# Antibody Fv variants against a RidA family protein

The target is a RidA family protein from Burkholderiaceae.

Target sequence: MSASSNLLTRLHATPEAARIPGVPDGVIVEKGRQVYLSGHVPIDDAGQILPPDFRAQVIQVFENLKRTMQHAGIEAHHLIRIAIYVCDLKPEHLPVIRDARSLIIDPANPPASTLIGVEALFNPDVRFEVDLIAVIPDAQ

Starting Fv, numbered sequentially along each chain: VH: EVQLVESGGGLVQPGGSLRLSCAASGFTLSNFEMHWVRQAPGKGLEWVGWISLLYVLTDYADSVKGRFTISADTSKNTAYLQMNSLRAEDTAVYYCAREEDAKFYWGQGTLVTVSS VL: DIQMTQSPSSLSASVGDRVTITCRASQDVLKRLAWYQQKPGKAPKLLIYSISSLQSGVPSRFSGSGSGTDFTLTISSLQPEDFATYYCQQSMGTTTTFGQGTKVEIK

Modelled complex:
């Protein structure tokens, strides 16, 4: 807990009774090196885009993010911001995304979050894309 | 202090209808997921259904689909369980629960008895 | 639906004993696994969420472990107030499922 609080401060301007759980109003970066991740899409280990099965695509994207985070030394409490892009967003997509977010998000230290529906992503078979901004400790 | 108070339980004949209320205080109902869970006498917990006003979504256990409807009135900060075509096996204590991040906060329950 | 199989259905133990209760899911539930305690005539009370996270105000003798489909609730040193029924719960997707319950009786 104390290590994560040294890098980031969660902003809670919204009165407690009106807050959406797991979504801070913002995140202040106190120190560390900032990491900006490219949008991750549902590409498997063979480099192929998964068929447009929404749940399978969502899980693959978060697993791909987890791999990138491991490579960069990013832990779940290091996340500053998550942006989620969903083709043809519908209510039934939301629980699927909520469940899969648990693969990378620490609920005690959630990032700032945006989730939006979009008309299209770069490939018609891609229904789901996520990018992240994170911080890692200085090398010392 | 978060509180959930169920009401509207009672005795009803098979085939009858009953509406349960879950009055919430200490939080804004529309920002949370609300569940109904029942417990028949001497039995375990059985999930009944769920409403998310945030997601605009409901779902139900197979045992009650088509007979029960969950709704909410945000102006009264109250969730409802409308029970139709009641059967003897629907006899139970009915709890409402607020879910936050997969954590349930429970009311005290209201008894529904379905009997001739 | 995801089936939750809990065992044992009941057990008797003495104060001070270590108690373990297991729960098996029919599918991976990620981290959406919780444990509840229920005393007669009372609503269930949350003990453990996200597999192993201890709810505020719950004594540290309670712990949760497991991953994937197999989960365990442990009471390291049973106390008289721990006489109750315990339930595991999964909350994946739009549905929720409870285990059948485990009644813990003080010998």
């Amino acid at each position: 807990m104390s290590a994560s609080s040294n890098l980031l401060t969660r902003l809670h301007a919204t009165p407690e009774a009106a807050r959406i759980p797991g979504v801070p109003d913002g995140v202040i970066v106190e120190k560390g090196r900032q990491v900006y991740l490219s949008g991750h899409v549902p590409i498997d280990d063979a480099g192929q885009i998964l068929p447009p099965d929404f749940r399978a695509q969502v899980i693959q994207v978060f697993e791909n993010l987890k791999r990138t985070m491991q490579h960069a030394g990013i832990e779940a409490h290091h996340l500053i911001r998550i942006a989620i892009y969903v083709c043809d967003l519908k209510p039934e997509h939301l629980p699927v995304i909520r469940d899969a977010r648990s693969l990378i998000i620490d609920p005690a230290n959630p990032p700032a979050s945006t989730l939006i529906g979009v008309e299209a992503l770069f490939n018609p078979d891609v229904r789901f894309e996520v990018d992240l901004i994170a911080v890692i400790p200085d090398a010392q | 202090e978060v509180q959930l108070v169920e009401s509207g339980g009672g005795l009803v004949q098979p085939g009858g209808s009953l509406r349960l209320s879950c009055a919430a205080s200490g939080f804004t109902l529309s920002n949370f997921e609300m569940h109904w869970v029942r417990q028949a006498p001497g039995k375990g917990l059985e999930w009944v259904g769920w409403i998310s006003l945030l997601y605009v979504l409901t779902d139900y256990a197979d045992s009650v689909k088509g007979r029960f409807t969950i709704s909410a009135d945000t102006s009264k900060n109250t969730a409802y369980l409308q029970m139709n075509s009641l059967r003897a096996e629907d006899t139970a204590v009915y709890y409402c629960a607020r879910e936050e991040d997969a954590k349930f906060y429970w009311g005290q329950g209201t008894l529904v008895t379905v009997s001739s | 639906d995801i089936q939750m199989t809990q065992s044992p259905s009941s057990l008797s133990a003495s104060v001070g004993d270590r108690v373990t209760i297991t729960c098996r899911a029919s599918q991976d539930v990620l981290k959406r696994l919780a444990w509840y305690q229920q005393k007669p005539g009372k609503a269930p009370k949350l003990l453990i969420y996200s597999i192993s996270s201890l709810q505020s105000g719950v004594p540290s003798r309670f712990s949760g472990s497991g991953s994937g489909t197999d989960f365990t609730l442990t009471i390291s040193s049973l106390q008289p107030e721990d006489f109750a029924t315990y339930y595991c719960q999964q909350s994946m997707g739009t549905t929720t499922t409870f285990g059948q319950g485990t009644k813990v009786e003080i010998k």

All structures and binding outcomes here are computed predictions, not measurements.

## Variant 1

Heavy-chain Leu53→Thr and Leu57→Tyr are combined with light-chain Leu33→Phe and Met92→Thr. Predicted binding is reduced, and the model cannot place the antibody reliably. Previously, Leu57 lay against target Pro91, Glu92 and Pro95, and Met92 against target Asp99. Either contact may suffer, but the substitutions cannot be separated.

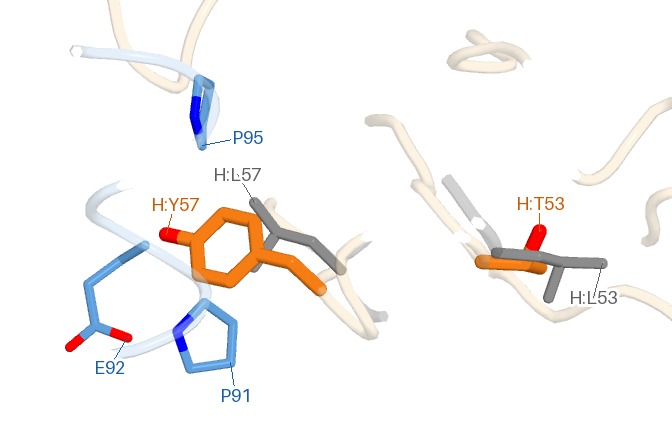
Heavy-chain Leu57→Tyr and Leu53→Thr near target Pro91, Glu92 and Pro95, with old side chains gray, new ones orange and target residues blue. Only one of the repeated predictions is pictured each time, with dashes for its possible hydrogen bonds; the text follows the consensus of the predictions, so the two can differ.

## Variant 2

The starting design receives heavy-chain Glu33→Tyr, Tyr55→Leu and Leu57→Phe, plus light-chain Ser91→Leu. By the model, it is far less likely to bind. No dependable complex emerges. Plausible costs are Glu33's salt bridge to target Arg98 and Tyr55's ring, which covered target Leu94 and Pro95.

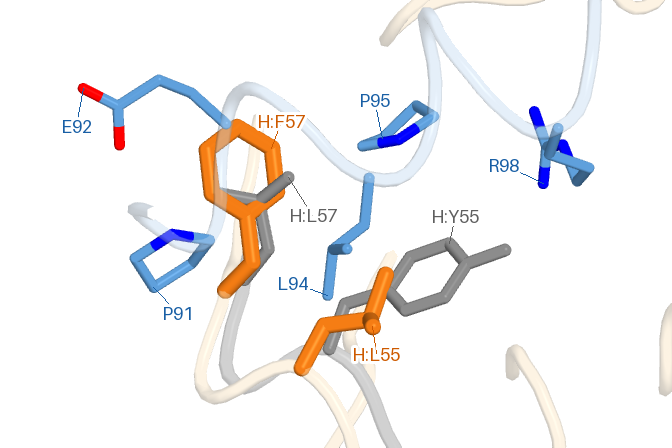
Heavy-chain Leu57→Phe and Tyr55→Leu near target Pro91, Leu94, Pro95 and Arg98.

## Variant 3

Heavy-chain Glu33→Asp, Leu53→Thr and Leu57→Phe are predicted to impair binding severely, so the starting design stays. Aspartate keeps the charge that paired with target Arg98 but has less reach, while phenylalanine adds bulk beside target Pro91 and Pro95. With the geometry unresolved, both explanations are tentative.

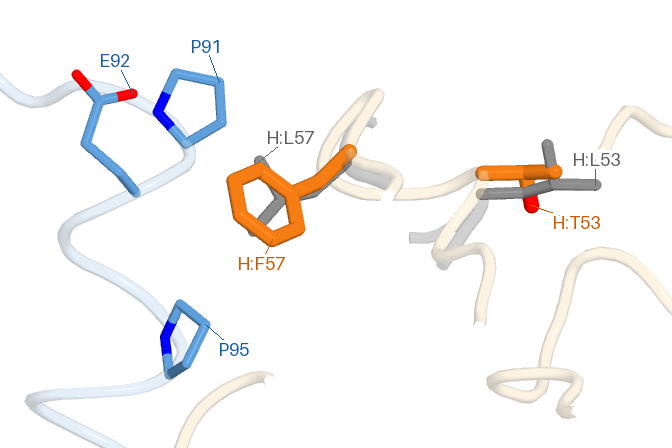
Heavy-chain Leu57→Phe and Leu53→Thr, overlaid on the earlier complex, near target Pro91, Glu92 and Pro95.

## Variant 4

Heavy-chain Phe32→Met and Leu54→Ala join light-chain Ser91→Pro and Gly93→Phe. The set is computed to be strongly unfavorable, with no trustworthy docking. Phe32 and Leu54 supplied nonpolar contact with target Pro21 and Ile20, respectively. Gly93's backbone hydrogen-bonded to target Arg98 and Asp99, a close approach that a bulky ring might obstruct.

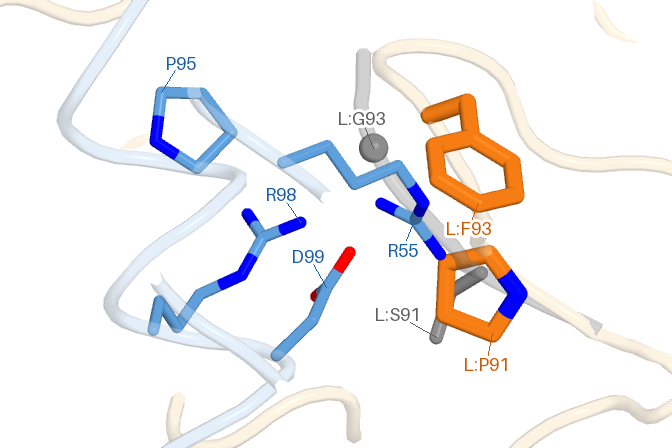
Light-chain Gly93→Phe and Ser91→Pro, overlaid on the earlier complex, near target Pro95, Arg98 and Asp99.

## Variant 5

With heavy-chain Asn31→Trp and Val56→Gly, predicted binding is improved, and this becomes the running best. Tryptophan, in CDR-H1, retains asparagine's hydrogen bond to the backbone of target Ala18 and adds nonpolar contact with Ala18 and Ile20, which may explain the gain. Position 56 gives up only a marginal contact with target Pro91. Elsewhere, heavy-chain Glu33 and Tyr55 settle against target Arg98, and heavy-chain Asp101 meets target Pro107.

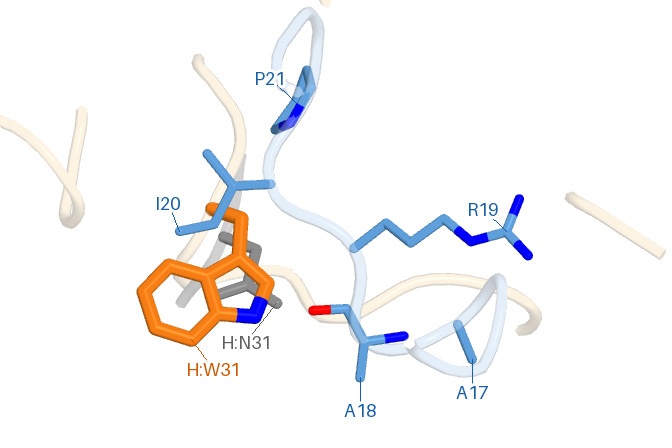
Heavy-chain Asn31→Trp beside target Ala17 through Pro21.

## Variant 6

Light-chain Lys31→Pro and Arg32→Ser are made in variant 5. Predicted affinity is much lower, and the binding mode becomes uncertain. In CDR-L1, Lys31 rested against target Ser102, while Arg32 formed a salt bridge with target Asp99 despite the like charge of target Arg98 nearby. Serine cannot replace that ion pair, and proline may distort the loop.

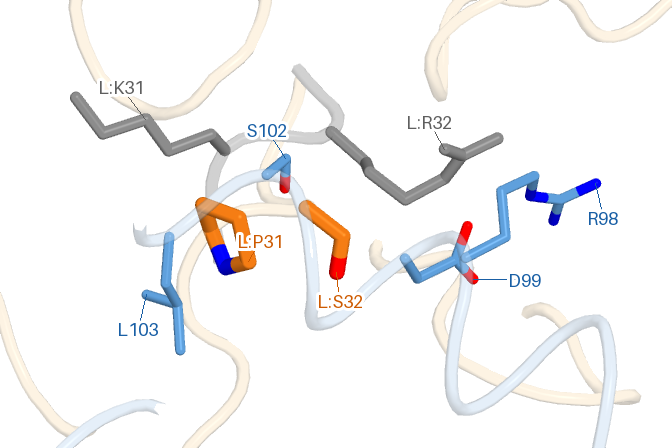
Light-chain Lys31→Pro and Arg32→Ser near target Arg98, Asp99, Ser102 and Leu103.

## Variant 7

Heavy-chain Trp31→Leu, Tyr55→Trp, Glu100→Asp and Lys103→Ile give higher predicted affinity and a new running best. Trp55, in CDR-H2, covers target Leu94, Pro95 and Arg98 as tyrosine did, and its broader ring may suit this helical surface better. Leu31 keeps only nonpolar contact with target Ala18, Asp100 loosens the contact with target Pro21, and Ile103 has no stable partner. The contacts alone do not account for the gain.

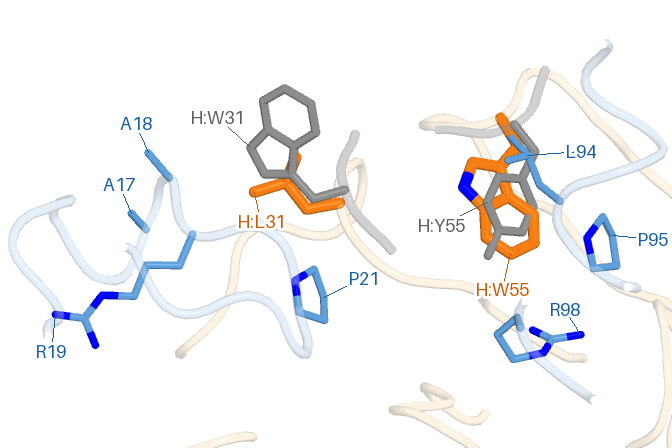
Heavy-chain Tyr55→Trp and Trp31→Leu with target Ala18, Pro21, Leu94, Pro95 and Arg98.

## Variant 8

Heavy-chain Thr28→Arg, Leu29→Ser and Glu99→Asp are computed to be favorable and are carried forward. Hydrogen bonding to the backbone of target Ala17 passes from position 28 to Ser29, whose own backbone takes part. The small polar residue may help CDR-H1 meet the target's main chain. Heavy-chain Asp99 only grazes target Pro21, and heavy-chain Leu54 regains target Ile20. The gain comes despite several lost contacts, including heavy-chain Glu33's salt bridge to target Arg98.

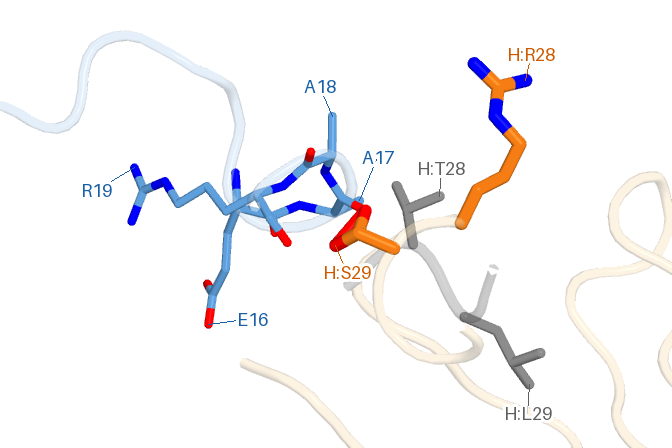
Heavy-chain Leu29→Ser and Thr28→Arg near target Glu16 through Arg19, with the earlier binder overlaid on the new complex.

## Variant 9

Heavy-chain Ser30→Ile and Trp55→Leu, together with light-chain Leu30→Ser, sharply reduce predicted binding. The model finds no convincing arrangement. Ser30 only brushed target Ala17, whereas the other substitutions shrink real contacts: Trp55's with target Leu94, Pro95 and Arg98, and Leu30's with target Asp99 and Leu103. Lost nonpolar surface is a likely cause.

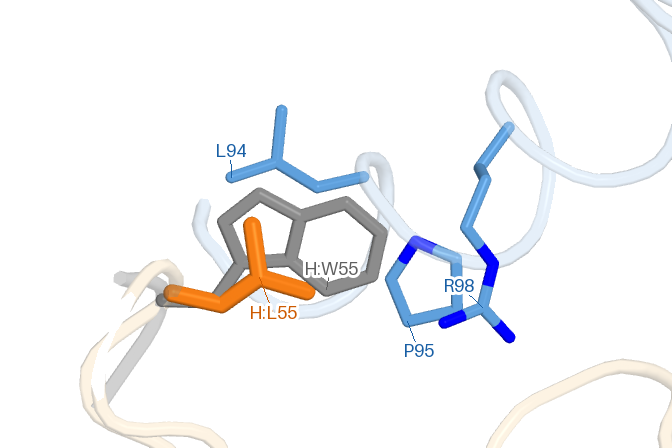
Heavy-chain Trp55→Leu beside target Leu94, Pro95 and Arg98.

## Variant 10

Carrying heavy-chain Ser29→Thr, Leu54→Glu and Leu57→Phe, this variant is modelled as less likely to bind than variant 8. Thr29 loses the hydrogen bonds to target Ala17, although heavy-chain Arg28 picks one up. Glu54 leaves target Ile20, as might be expected of a charge facing hydrocarbon. Phe57 adds contact with target Pro91 and the heavy-chain Glu33 salt bridge returns, evidently without compensating.

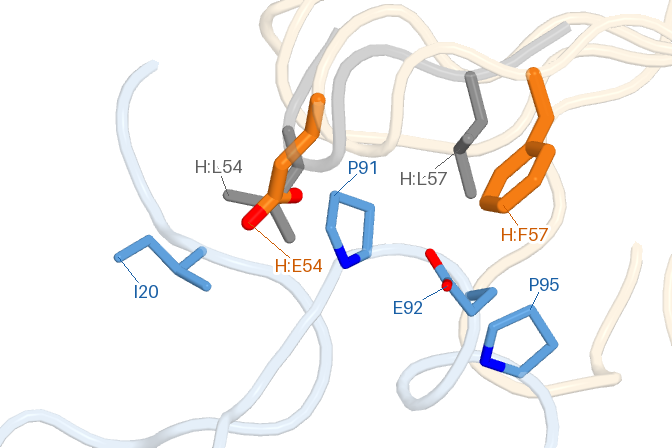
Heavy-chain Leu57→Phe and Leu54→Glu near target Ile20, Pro91, Glu92 and Pro95.

## Variant 11

Heavy-chain Ala102→Gly and light-chain Ser91→Asn are predicted to improve binding, replacing variant 8 as the running best. Position 102, in CDR-H3, has no lasting target contact before or after. Asn91 gives up a backbone hydrogen bond to target Arg98, and heavy-chain Leu57 leaves target Pro95. These losses do not explain the result; glycine's flexibility may help the loop settle.

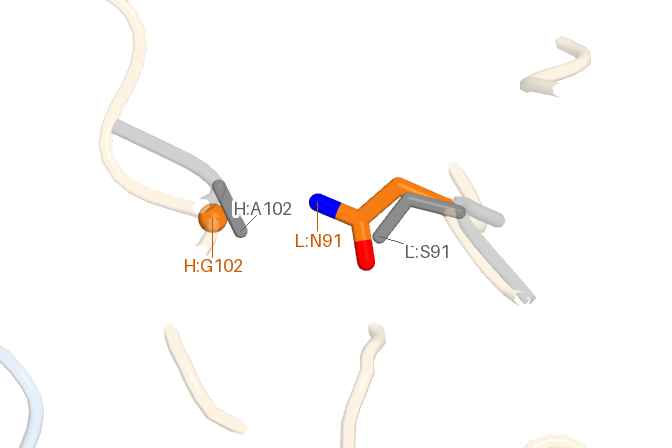
Light-chain Ser91→Asn and heavy-chain Ala102→Gly, with no target residue near enough to show.

## Variant 12

Heavy-chain Arg28→Thr, Ser29→Leu, Trp55→Tyr and Gly102→Ala restore starting residues. Predicted affinity is lower. Thr28 recovers its hydrogen bond to target Ala17, and heavy-chain Glu33 its salt bridge. However, Tyr55 lacks tryptophan's contact with target Arg98, heavy-chain Ser30 loses a hydrogen bond to the backbone of target Arg19, and heavy-chain Phe32 leaves target Ala18 and Arg19. A poorer CDR-H1 fit may contribute.

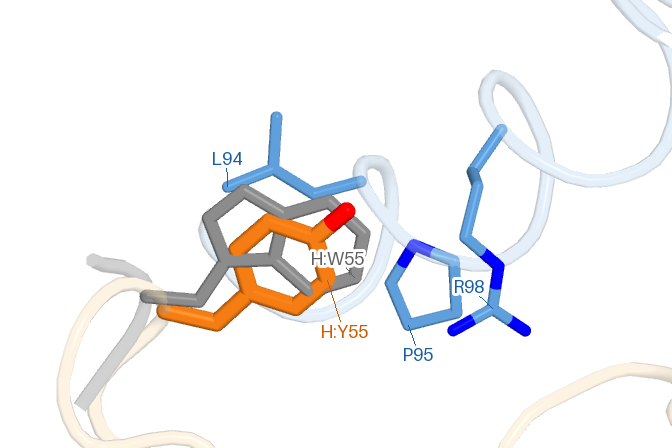
Heavy-chain Trp55→Tyr beside target Leu94, Pro95 and Arg98.

## Variant 13

Variant 11 takes heavy-chain Arg28→Ser and Arg98→Tyr with light-chain Arg32→Tyr. Predicted binding is greatly reduced, and the antibody's placement is unreliable. Both heavy-chain arginines were peripheral, skimming target Glu16. Light-chain Arg32 is the likelier loss, since it lay along target Arg98, Asp99 and Ser102, and tyrosine cannot reproduce its salt bridge.

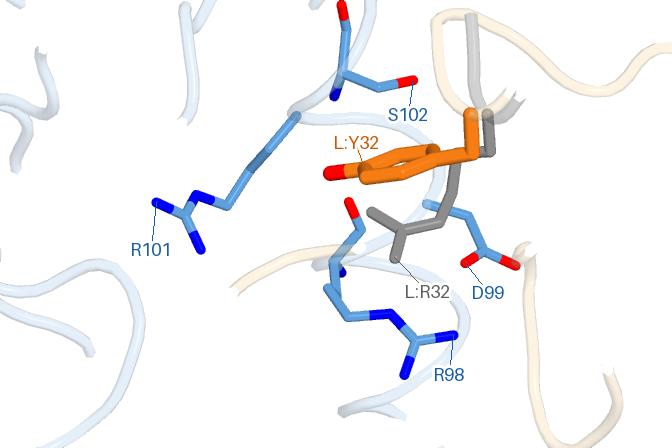
Light-chain Arg32→Tyr, overlaid on the earlier complex, near target Arg98, Asp99, Arg101 and Ser102.

## Variant 14

Heavy-chain Trp55→Tyr and Ile103→Lys, with light-chain Met92→Thr, are computed to be unfavorable. Position 55 again loses target Arg98. Ile103 sits against target Pro107 and Ala108 in the running best, a nonpolar contact that charged lysine does not keep. Thr92 preserves contact with target Asp99. Heavy-chain Leu57 regains target Pro91 and Pro95, but heavy-chain Phe32 withdraws from target Ala18, Ile20 and Pro21.

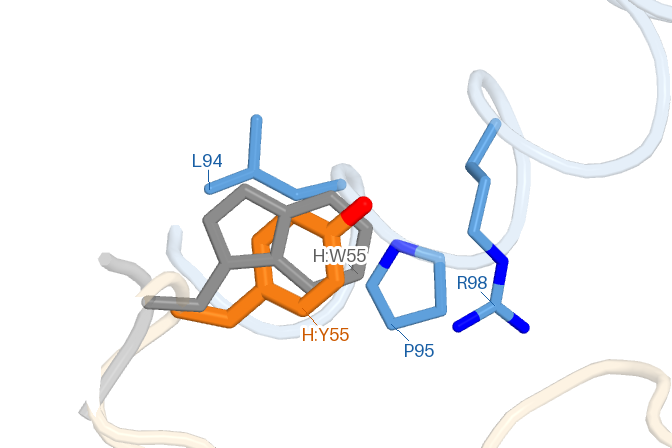
Heavy-chain Trp55→Tyr with target Leu94, Pro95 and Arg98.

## Variant 15

Heavy-chain Asp100→Glu and light-chain Arg32→Ile leave the antibody much less likely to bind, by the model. No well-defined complex results. Asp100 hydrogen-bonded to the backbone of target Gly22, which longer glutamate might disturb, though earlier designs tolerated it. Isoleucine removes the charge paired with target Asp99, the more probable cause.

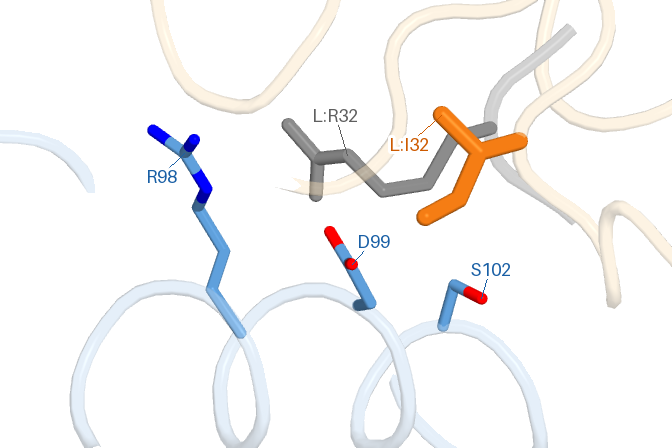
Light-chain Arg32→Ile beside target Arg98, Asp99 and Ser102.

## Overall best design

Variant 11 is the overall best, with a confidently modelled interface and much higher predicted affinity than the start. It accumulates the substitutions of variants 5, 7, 8 and 11, with leucine superseding tryptophan at heavy-chain position 31.

Final sequence: VH: EVQLVESGGGLVQPGGSLRLSCAASGFRSSLFEMHWVRQAPGKGLEWVGWISLLWGLTDYADSVKGRFTISADTSKNTAYLQMNSLRAEDTAVYYCARDDDGIFYWGQGTLVTVSS VL: DIQMTQSPSSLSASVGDRVTITCRASQDVLKRLAWYQQKPGKAPKLLIYSISSLQSGVPSRFSGSGSGTDFTLTISSLQPEDFATYYCQQNMGTTTTFGQGTKVEIK

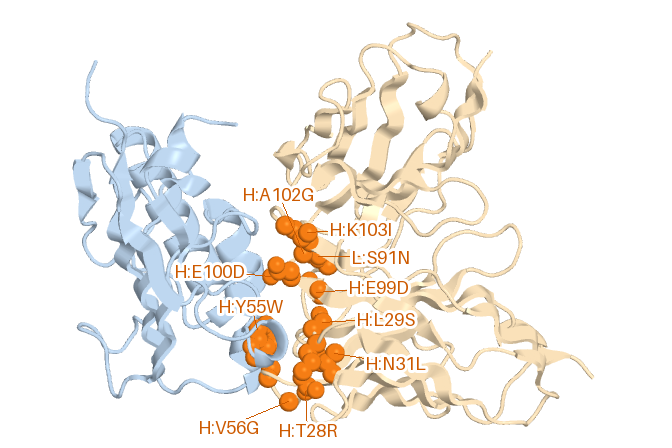
The final complex, with the target pale blue, the binder pale orange and side chains that differ from the start as orange spheres.

## What the target wants

Along the target helix from Leu94 to Leu103, the predictions favor a large aromatic at heavy-chain 55, preferably tryptophan, and arginine at light-chain 32 opposite target Asp99. Light-chain Leu30, Lys31, Met92 and Thr94 add side-chain contact, while Gly93 brings its backbone close enough to hydrogen-bond.

Target Ala18 through Gly22 suits nonpolar heavy-chain Phe32 and Leu54, with short polar Ser30 and Asp100 bonding to the target backbone. Target Pro107 and Ala108 accept heavy-chain Ile103 and light-chain Tyr49, which also hydrogen-bonds to target Asp106. Heavy-chain Glu33's salt bridge appears dispensable.

The predictions argue against replacing light-chain Arg32, putting leucine at heavy-chain 55 or an aromatic at 57, and placing charge at heavy-chain 54 or 103. Every substitution was tested alongside others, so these preferences remain inferences.